The target is a Bifunctional inhibitor/lipid-transfer protein/seed storage 2S albumin superfamily protein from Brassicaceae, and the chain shown may be only one of its domains. The binder is a nanobody. Residues are numbered sequentially along each chain as shown.

Target sequence: MKEQIFCQFLVVMMLLSSSQIQGERCNDSGIEVLRGCPDSIDKELPTPPRPSQGCCTLVRIIGMECVCEVINKEIEAAIDMQKLVNVAAACGRPLAPGSQCGSYLVPGGMIRH

Starting nanobody: QVQLVESGGGLVQAGGSLRLSCAASGRTFSTYTMAWFRQAPGKEREFVAAVRQSGNTYYADSVKGRFTISRDNAKNTVFLQMNSLKPEDTAVYYCAATDPFLPVRRISSYAYWGQGTQVTVSS

Structure prediction before any mutation:
């Protein structure tokens, strides 16, 4: 009885969360990191500034999985993916060496091995 | 939504100056990259200049050193100071806005556009 009601309540709460607040796990939240960190990841700035406190707060709360999920060809044309990797590390959420974010391969993995 | 209204266009002699203004409204101005594009008769619309919320600026090579883009966040306004004007600067000038993670120089990045203001530089 109690366990049956608890399981049904958890399932309903999960469904409500999916349908009401977030349609998907990340719900395109990675866009907010891109919007909050613009100068630190800009392809055209020769000397990128360190990520701001606001940028790092977004990186920490949202996470790099959600950021990489929104990366597409248009965004890769606008931002410097190595700068994005550097921002992730500076904000305490490093991308794993040898992993991919969009089409970008994160350095520091062994190329052969 | 952002609404964009240009002003300051007109007729000027070669070597002269004009200052264009673009009033932005309808939401937070500070989150957008703001830009100027221009279209001469019979030509495609081309990038002129852009400015980020931080004040960082971008210029087409053809205007570098002659044109200056700036923004006043308190007045929600973007400016284009045009000096040493040439007849080839004759065009309709458009104000535009986009998200900062989209390509600054590419026309397809910009979702919001003004109606344009005519600049005519006579010989």
């Amino acid at each position: 009885m109690k366990e049956q009601i608890f399981c049904q309540f958890l399932v309903v709460m999960m469904l409500l969360s999916s349908s009401q607040i977030q349609g998907e796990r990340c719900n395109d939240s990675g866009i907010e990191v891109l919007r909050g960190c613009p100068d630190s990841i800009d392809k055209e700035l020769p000397t990128p500034p360190r990520p701001s406190q606001g940028c790092c707060t977004l990186v920490r709360i949202i996470g790099m999985e959600c950021v990489c999920e929104v990366i597409n060809k248009e965004i890769e044309a606008a931002i410097d993916m190595q700068k994005l990797v550097n921002v992730a590390a500076a904000c305490g959420r490093p991308l794993a060496p040898g992993s991919q974010c969009g089409s970008y391969l994160v350095p520091g993995g062994m190329i052969r091995h | 939504q952002v609404q964009l209204v240009e002003s300051g266009g007109g007729l000027v002699q070669a070597g002269g100056s004009l200052r264009l203004s673009c009033a932005a409204s309808g939401r937070t101005f500070s989150t957008y990259t703001m830009a100027w594009f221009r279209q001469a008769p019979g030509k495609e619309r081309e990038f002129v200049a852009a400015v980020r919320q931080s004040g960082n600026t971008y210029y087409a090579d053809s205007v570098k050193g002659r044109f200056t883009i700036s923004r006043d966040n308190a007045k929600n306004t973007v400016f284009l100071q045009m000096n040493s004007l040439k007849p080839e600067d004759t065009a309709v000038y458009y104000c535009a806005a986009t998200d900062p993670f989209l390509p600054v120089r590419r026309i397809s990045s910009y979702a919001y556009w003004g109606q344009g203001t005519q600049v005519t530089v006579s010989s």

Every structure here is predicted, and each verdict on binding is read from those models, not from a bench measurement.

## Design 1: L102K, R105Y, R106L

All three mutations sit in CDR3. In the starting design, binder Leu102 packs against Glu74 on a target helix, Arg105 forms a salt bridge with Glu44 in a target loop, and Arg106 has no lasting contact. The triple mutant comes out behind in the prediction, so the start remains the working design. The model doesn't settle on a reliable pose, so no new contacts can be read. A likely factor is that Tyr105 has no positive charge to offer Glu44.

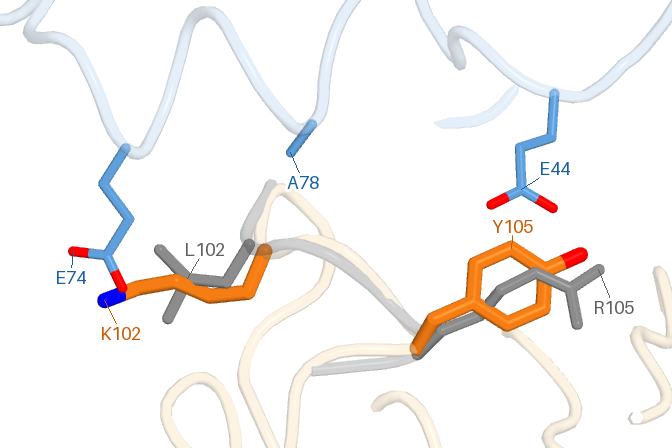
L102K and R105Y laid onto the earlier design's pose, with old side chains gray, new ones orange, and the target's Glu44, Glu74 and Ala78 blue. In every panel, a dashed line is a polar contact in that particular model; some don't hold up in repeat predictions, and the text doesn't count them.

## Design 2: L102A, R105Y

R105Y returns, this time with a cut at position 102 from leucine to alanine. The contacts at stake are the same: Leu102 against the target's Glu74, and Arg105 paired with Glu44. This design is also expected to reduce affinity, and the working design stands. Again the pose is too uncertain to show what the new residues do. The result fits a loss of charge at 105 and of side-chain bulk at 102, but the two can't be separated.

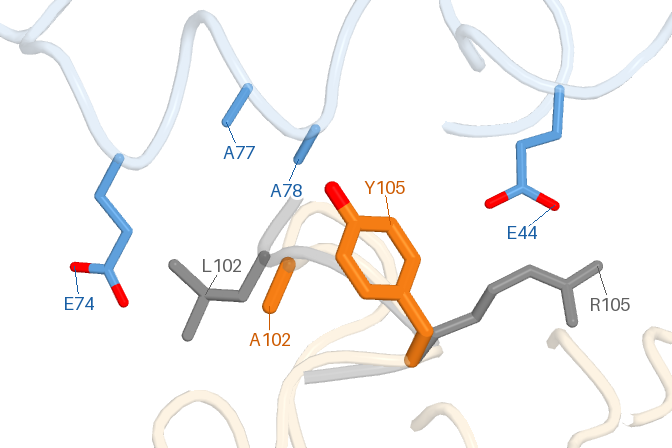
L102A and R105Y laid onto the earlier design's pose, near the target's Glu44, Glu74, Ala77 and Ala78.

## Design 3: R52Y, D99E, L102F

In CDR2, Arg52 forms salt bridges with the target's Asp39 and Asp42. In CDR3, Asp99 pairs with the target's Arg35, and Leu102 packs on Glu74. Computed binding stays about level, and the mutations are not carried forward. The pose shifts. Tyr52 now packs on Pro38, Asp39 and Leu45 and hydrogen-bonds to Asp42, while Phe102 moves to Ala78. Glu99 has no steady partner, and Arg105 loses Glu44. The likely reading is a trade, with new aromatic packing making up for lost charge pairs.

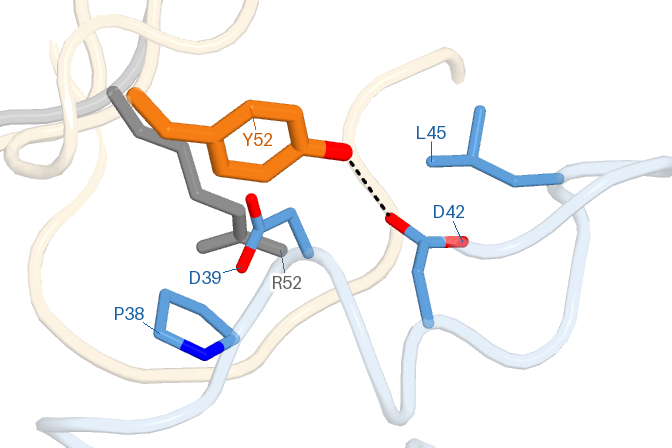
R52Y, with the old binder laid onto the new pose, beside the target's Pro38, Asp39, Asp42 and Leu45.

## Design 4: P103Q, R105E

Pro103 in CDR3 packs on the target's Ala78, and Arg105 holds its salt bridge with Glu44. The pair ranks lower in the prediction, leaving the working design unchanged. No dependable pose emerges. R105E reverses the charge, so a glutamate would sit where the arginine faced target Glu44, and like charges repel. That probably hurts, though P103Q may contribute too.

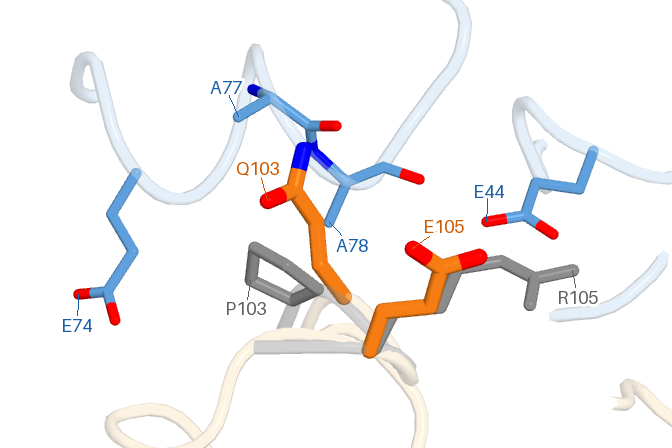
P103Q and R105E laid onto the earlier design's pose, with the target's Glu44, Glu74, Ala77 and Ala78.

## Design 5: S54V

This is a single mutation in CDR2. Ser54 hydrogen-bonds to Asp39 on a target helix, and valine replaces it with a slightly larger, nonpolar side chain. The result is a predicted loss, and Ser54 stays. The pose can't be trusted in detail, but valine's side chain cannot hydrogen-bond, which makes it a poor match for a charged aspartate.

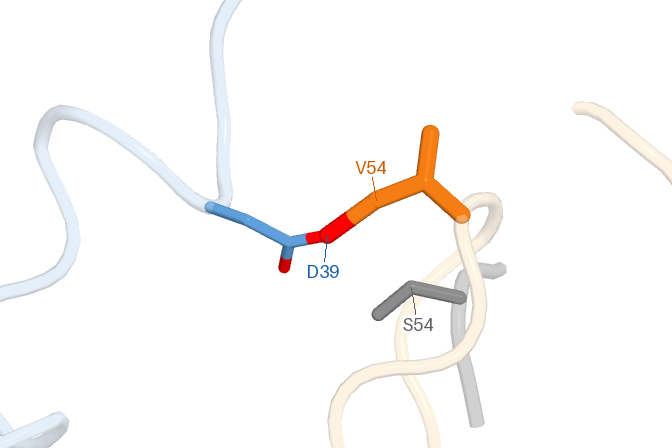
S54V beside the target's Asp39.

## Design 6: R106D

Arg106, near the end of CDR3, has no lasting target contact in the working design. Here it becomes aspartate, swapping a positive charge for a negative one. Computed binding goes down, and the mutation is dropped. With no firm pose and no original contact to lose, the contacts don't explain the drop. One possibility is that another negative charge sits badly near a surface that already carries Glu44 and Glu74.

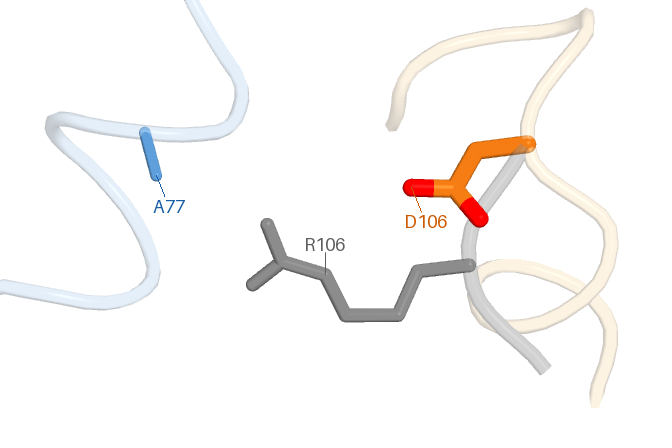
R106D near the target's Ala77.

## Design 7: F101Y, R105N, S109K

Phe101 reaches furthest into the target's greasy patch, packing on Ile31, Leu34, Arg35 and Ile75. Arg105 pairs with Glu44, and Ser109 touches nothing steadily. All three change at once, and the design falls behind in the prediction, so none is kept. The model gives no clear pose. Tyrosine would bring a polar hydroxyl toward a mostly oily surface, and asparagine lacks arginine's charge. Either could contribute.

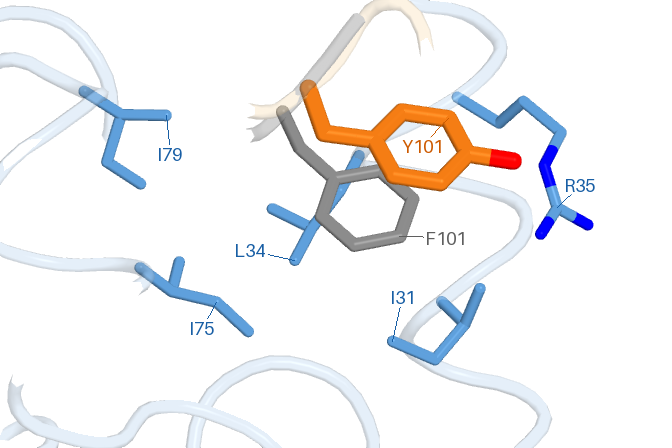
F101Y laid onto the earlier design's pose, among the target's Ile31, Leu34, Arg35, Ile75 and Ile79.

## Design 8: N56I, D99K, R105N

Asn56 in CDR2 hydrogen-bonds to the target's Asp39 and packs on Leu45. Asp99 pairs with Arg35, and Arg105 with Glu44. Changing all three is expected to reduce affinity, and the working design carries on as before. No trustworthy contacts come out of the model. The plainest suspect is D99K, which puts a positive charge where the target already presents Arg35, but R105N also gives up a charge.

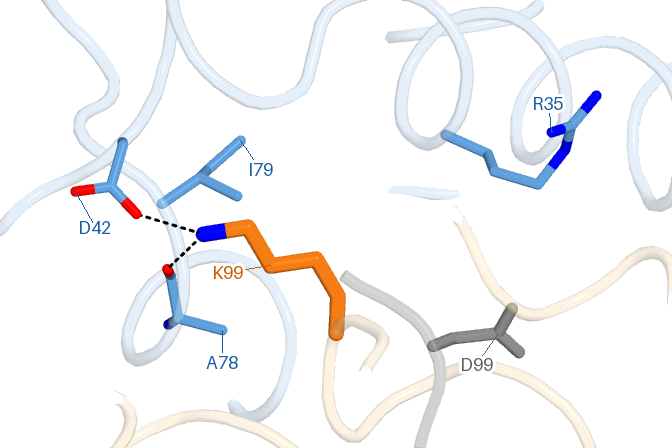
D99K near the target's Arg35, Asp42, Ala78 and Ile79.

## Design 9: N56F

Position 56 is now changed alone. Asn56 has a hydrogen bond to Asp39 and a packing contact with Leu45, and phenylalanine can keep only the second kind. The design comes out ahead in the prediction, so N56F joins the working design. Phe56 still packs on Leu45, and the hydrogen bond to Asp39 is gone. A large nonpolar ring probably suits leucine better than a small polar side chain does.

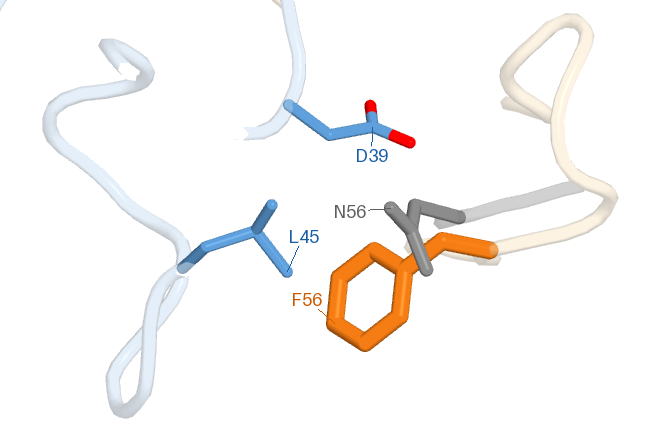
N56F beside the target's Asp39 and Leu45.

## Design 10: S54Y, Y58S

These two CDR2 mutations place a tyrosine at 54 and remove one at 58. Ser54 hydrogen-bonds to the target's Asp39, and Tyr58 to Asp42. This is a large predicted loss, and both original residues stay. The pose is unreliable. Tyrosine can still hydrogen-bond, so bulk is the likelier problem at 54, while serine at 58 is far smaller than the ring it replaces.

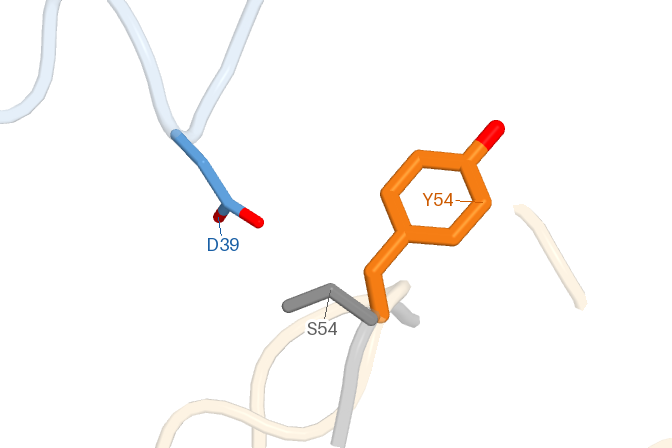
S54Y laid onto the earlier design's pose, near the target's Asp39.

## Design 11: T31S, Q53R, R106D

Thr31 in CDR1 only grazes the target's Arg35, and neither Gln53 in CDR2 nor Arg106 in CDR3 has a steady contact. R106D is back, now in company. The trio ranks higher in the prediction, and all three mutations are carried forward. Arg53 forms a salt bridge with Asp39, and Ser31 lightly touches Arg35 and Pro38. Asp106 sits close to Glu74, which has the same charge. The new salt bridge is the likeliest source of the gain, but no design isolates it.

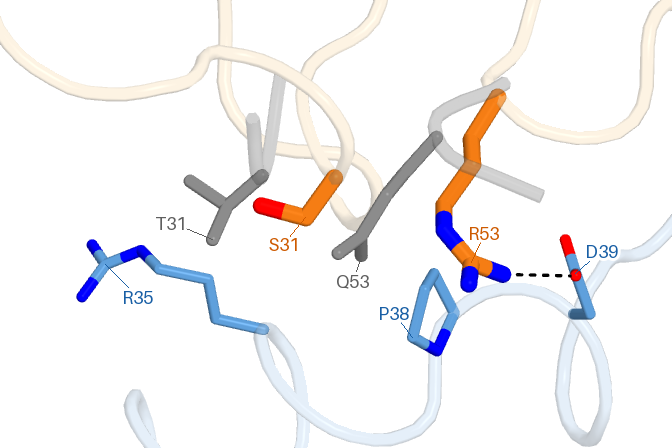
T31S and Q53R near the target's Arg35, Pro38 and Asp39.

## Design 12: D99E, L102Q, P103F

In the working design, Asp99 pairs with the target's Arg35, Leu102 packs on Glu74, and Pro103 packs on Glu74 and Ala78. Here the acid gets longer, the leucine turns polar, and the proline becomes a large ring. Computed binding goes down sharply, and nothing is kept. No usable pose results. D99E preserves the charge, so the bulk of Phe103 or the polarity of Gln102 is the likelier cause.

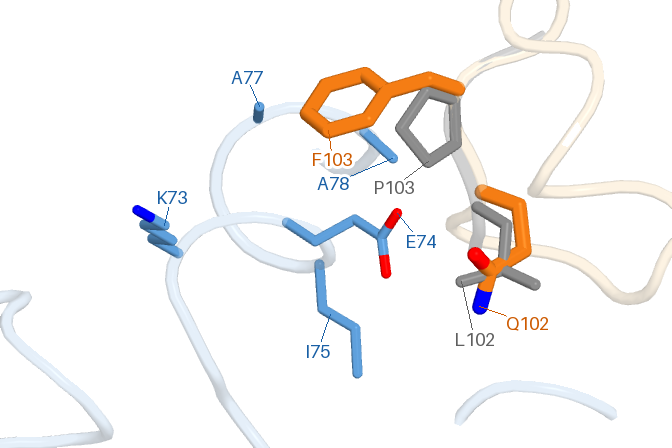
L102Q and P103F laid onto the earlier design's pose, with the target's Lys73, Glu74, Ile75, Ala77 and Ala78.

## Design 13: Y32Q, F56L, F101V

Tyr32 in CDR1 lightly touches the target's Arg35. Phe56 now packs on Glu44, and Phe101 fills the patch formed by Ile31, Leu34, Arg35 and Ile75. Together the three mutations bring a large predicted loss, and the working design stays. The pose shifts: Gln32 touches nothing, Leu56 packs on Leu45, and Val101 loses Ile75. Ser54, Tyr58 and Arg105 gain polar contacts, while Arg53 loses Asp39. Smaller, ring-free side chains probably fill the greasy patch less well.

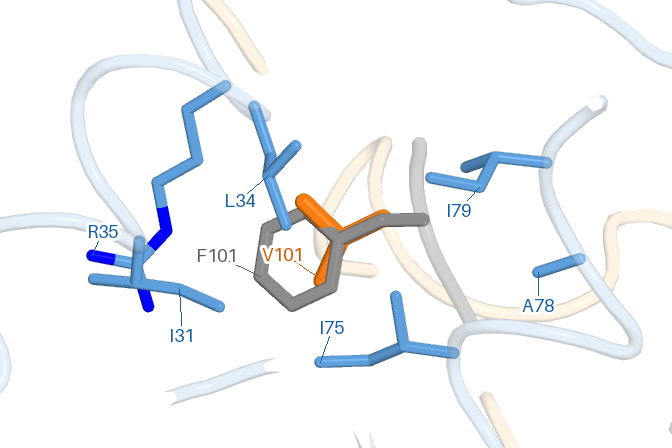
F101V among the target's Ile31, Leu34, Arg35, Ile75, Ala78 and Ile79.

## Design 14: Y32M, L102I

Tyr32 changes again, along with Leu102, which packs on the target's Glu74. The design lands far behind in the prediction, and neither mutation survives. Met32 has no steady contact, and Ile102 only brushes Ala78. As the pose moves, Arg53 loses its salt bridge with Asp39 and Phe101 loses Ile75, though Phe56 picks up Asp39 and Leu45. Isoleucine is as greasy as leucine, so polarity can't explain the drop; a difference in shape might.

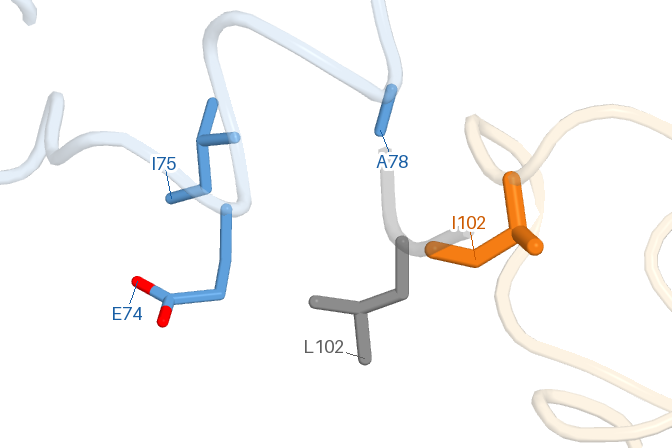
L102I near the target's Glu74, Ile75 and Ala78.

## Design 15: F56Y

This mutation adds one hydroxyl to Phe56, which packs on the target's Glu44. The prediction sees practically no difference, so phenylalanine stays. Tyr56 makes the same packing contact with Glu44. The aromatic ring, common to both residues, seems to matter more here than the extra polar group.

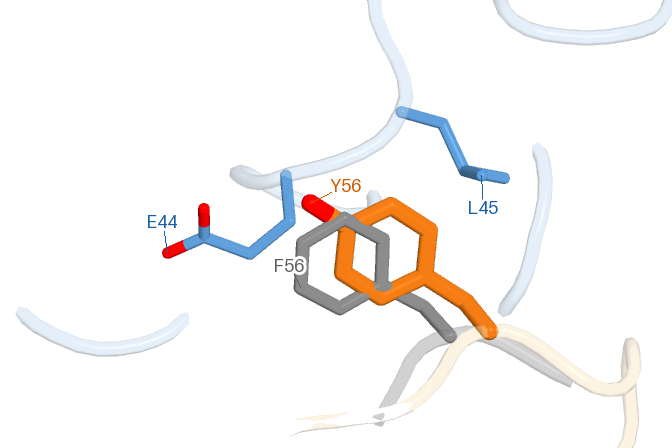
F56Y beside the target's Glu44 and Leu45.

## Design 16: D99E, P103G

Asp99 pairs with the target's Arg35, and Pro103 packs on Glu74 and Ala78. Glutamate keeps the acid, while glycine removes the side chain at 103. The result is a large predicted gain, and both mutations enter the working design. Glu99 keeps the salt bridge with Arg35, and Gly103 barely meets Ala78. Elsewhere, Ser54 bonds to Asp39, Tyr58 to Asp42, and Phe56 returns to Leu45. Arg53 loses Asp39, and Asp106 is no longer crowded against Glu74. Glycine's small size and flexibility may let the loop settle better, but the two mutations were never tested apart.

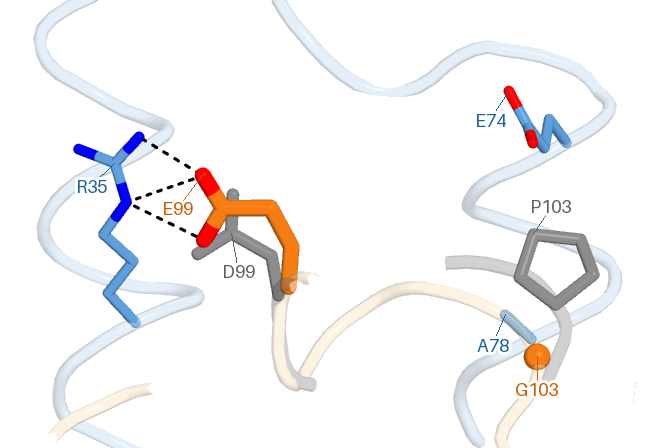
D99E and P103G near the target's Arg35, Glu74 and Ala78.

## Design 17: S54T, F56W

Ser54 hydrogen-bonds to the target's Asp39, and Phe56 packs on Leu45. Both CDR2 residues now become larger versions of a similar type. The pair is expected to reduce affinity by a wide margin, and it is rejected. Yet Thr54 keeps its hydrogen bond and also packs on Asp39, while Trp56 bonds to Asp39 and packs on Asp39 and Leu45. The contacts therefore don't explain the drop, though added bulk is one possible cause.

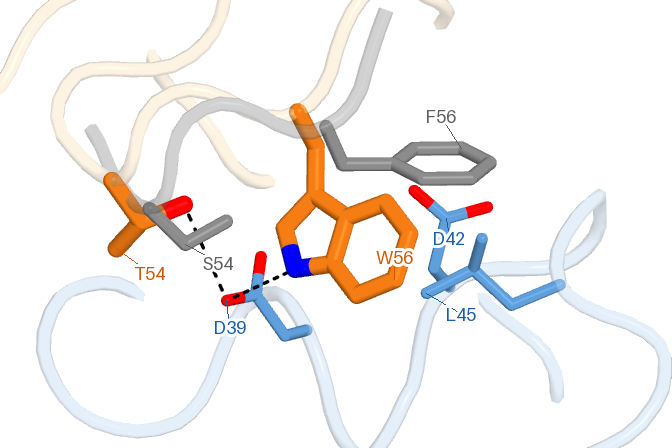
S54T and F56W near the target's Asp39, Asp42 and Leu45.

## The final design

The best design overall is the one carrying T31S, Q53R, N56F, D99E, P103G and R106D. It ranks far above the start in the prediction, with a confidently modelled interface.

Final nanobody: QVQLVESGGGLVQAGGSLRLSCAASGRTFSSYTMAWFRQAPGKEREFVAAVRRSGFTYYADSVKGRFTISRDNAKNTVFLQMNSLKPEDTAVYYCAATEPFLGVRDISSYAYWGQGTQVTVSS

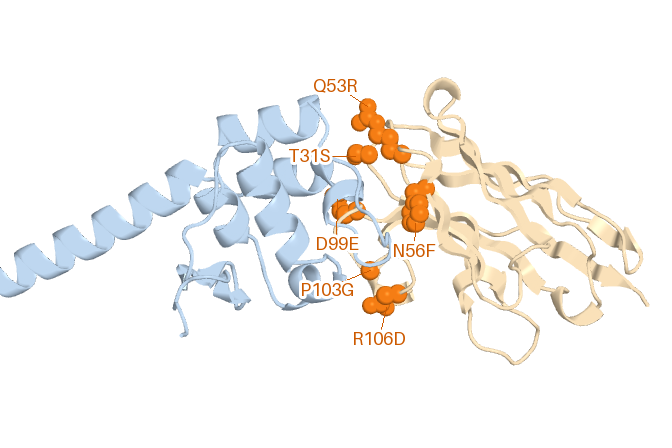
The whole final complex, with the target pale blue, the binder pale orange, and the side chains that differ from the start shown as orange spheres.

## What this target wants from a binder

The predictions favor a greasy anchor ringed by matched charges. Phe101 is the anchor, set against the target's Ile31, Leu34, Arg35 and Ile75. Tyrosine and valine there both appeared in losing designs, though always alongside other mutations. Leu102, against Glu74, is similar: only phenylalanine held level, again in a group.

Around that core, charge should oppose charge. Position 99 wants an acid for Arg35, and the best design uses glutamate. Position 105 favors arginine for Glu44, since tyrosine, asparagine and glutamate all came in designs that fell behind. Arg52 faces the acidic Asp42, although tyrosine was tolerated once in a group.

In CDR2, keep position 54 a small serine for Asp39, because valine lost on its own and tyrosine and threonine lost in pairs. Keep Tyr58 for Asp42. Position 56 favors phenylalanine, with tyrosine about equal, for packing near Leu45.

Avoid bulk at position 103, where glycine is in the best design, though its share of the gain is unproven. Treat Tyr32 with care, since both designs that changed it fell far behind. Asp106 remains ambiguous: it lost alone and was kept only as part of a group. Arg53's salt bridge with Asp39 is absent from the final model, so it is not a contact to rely on.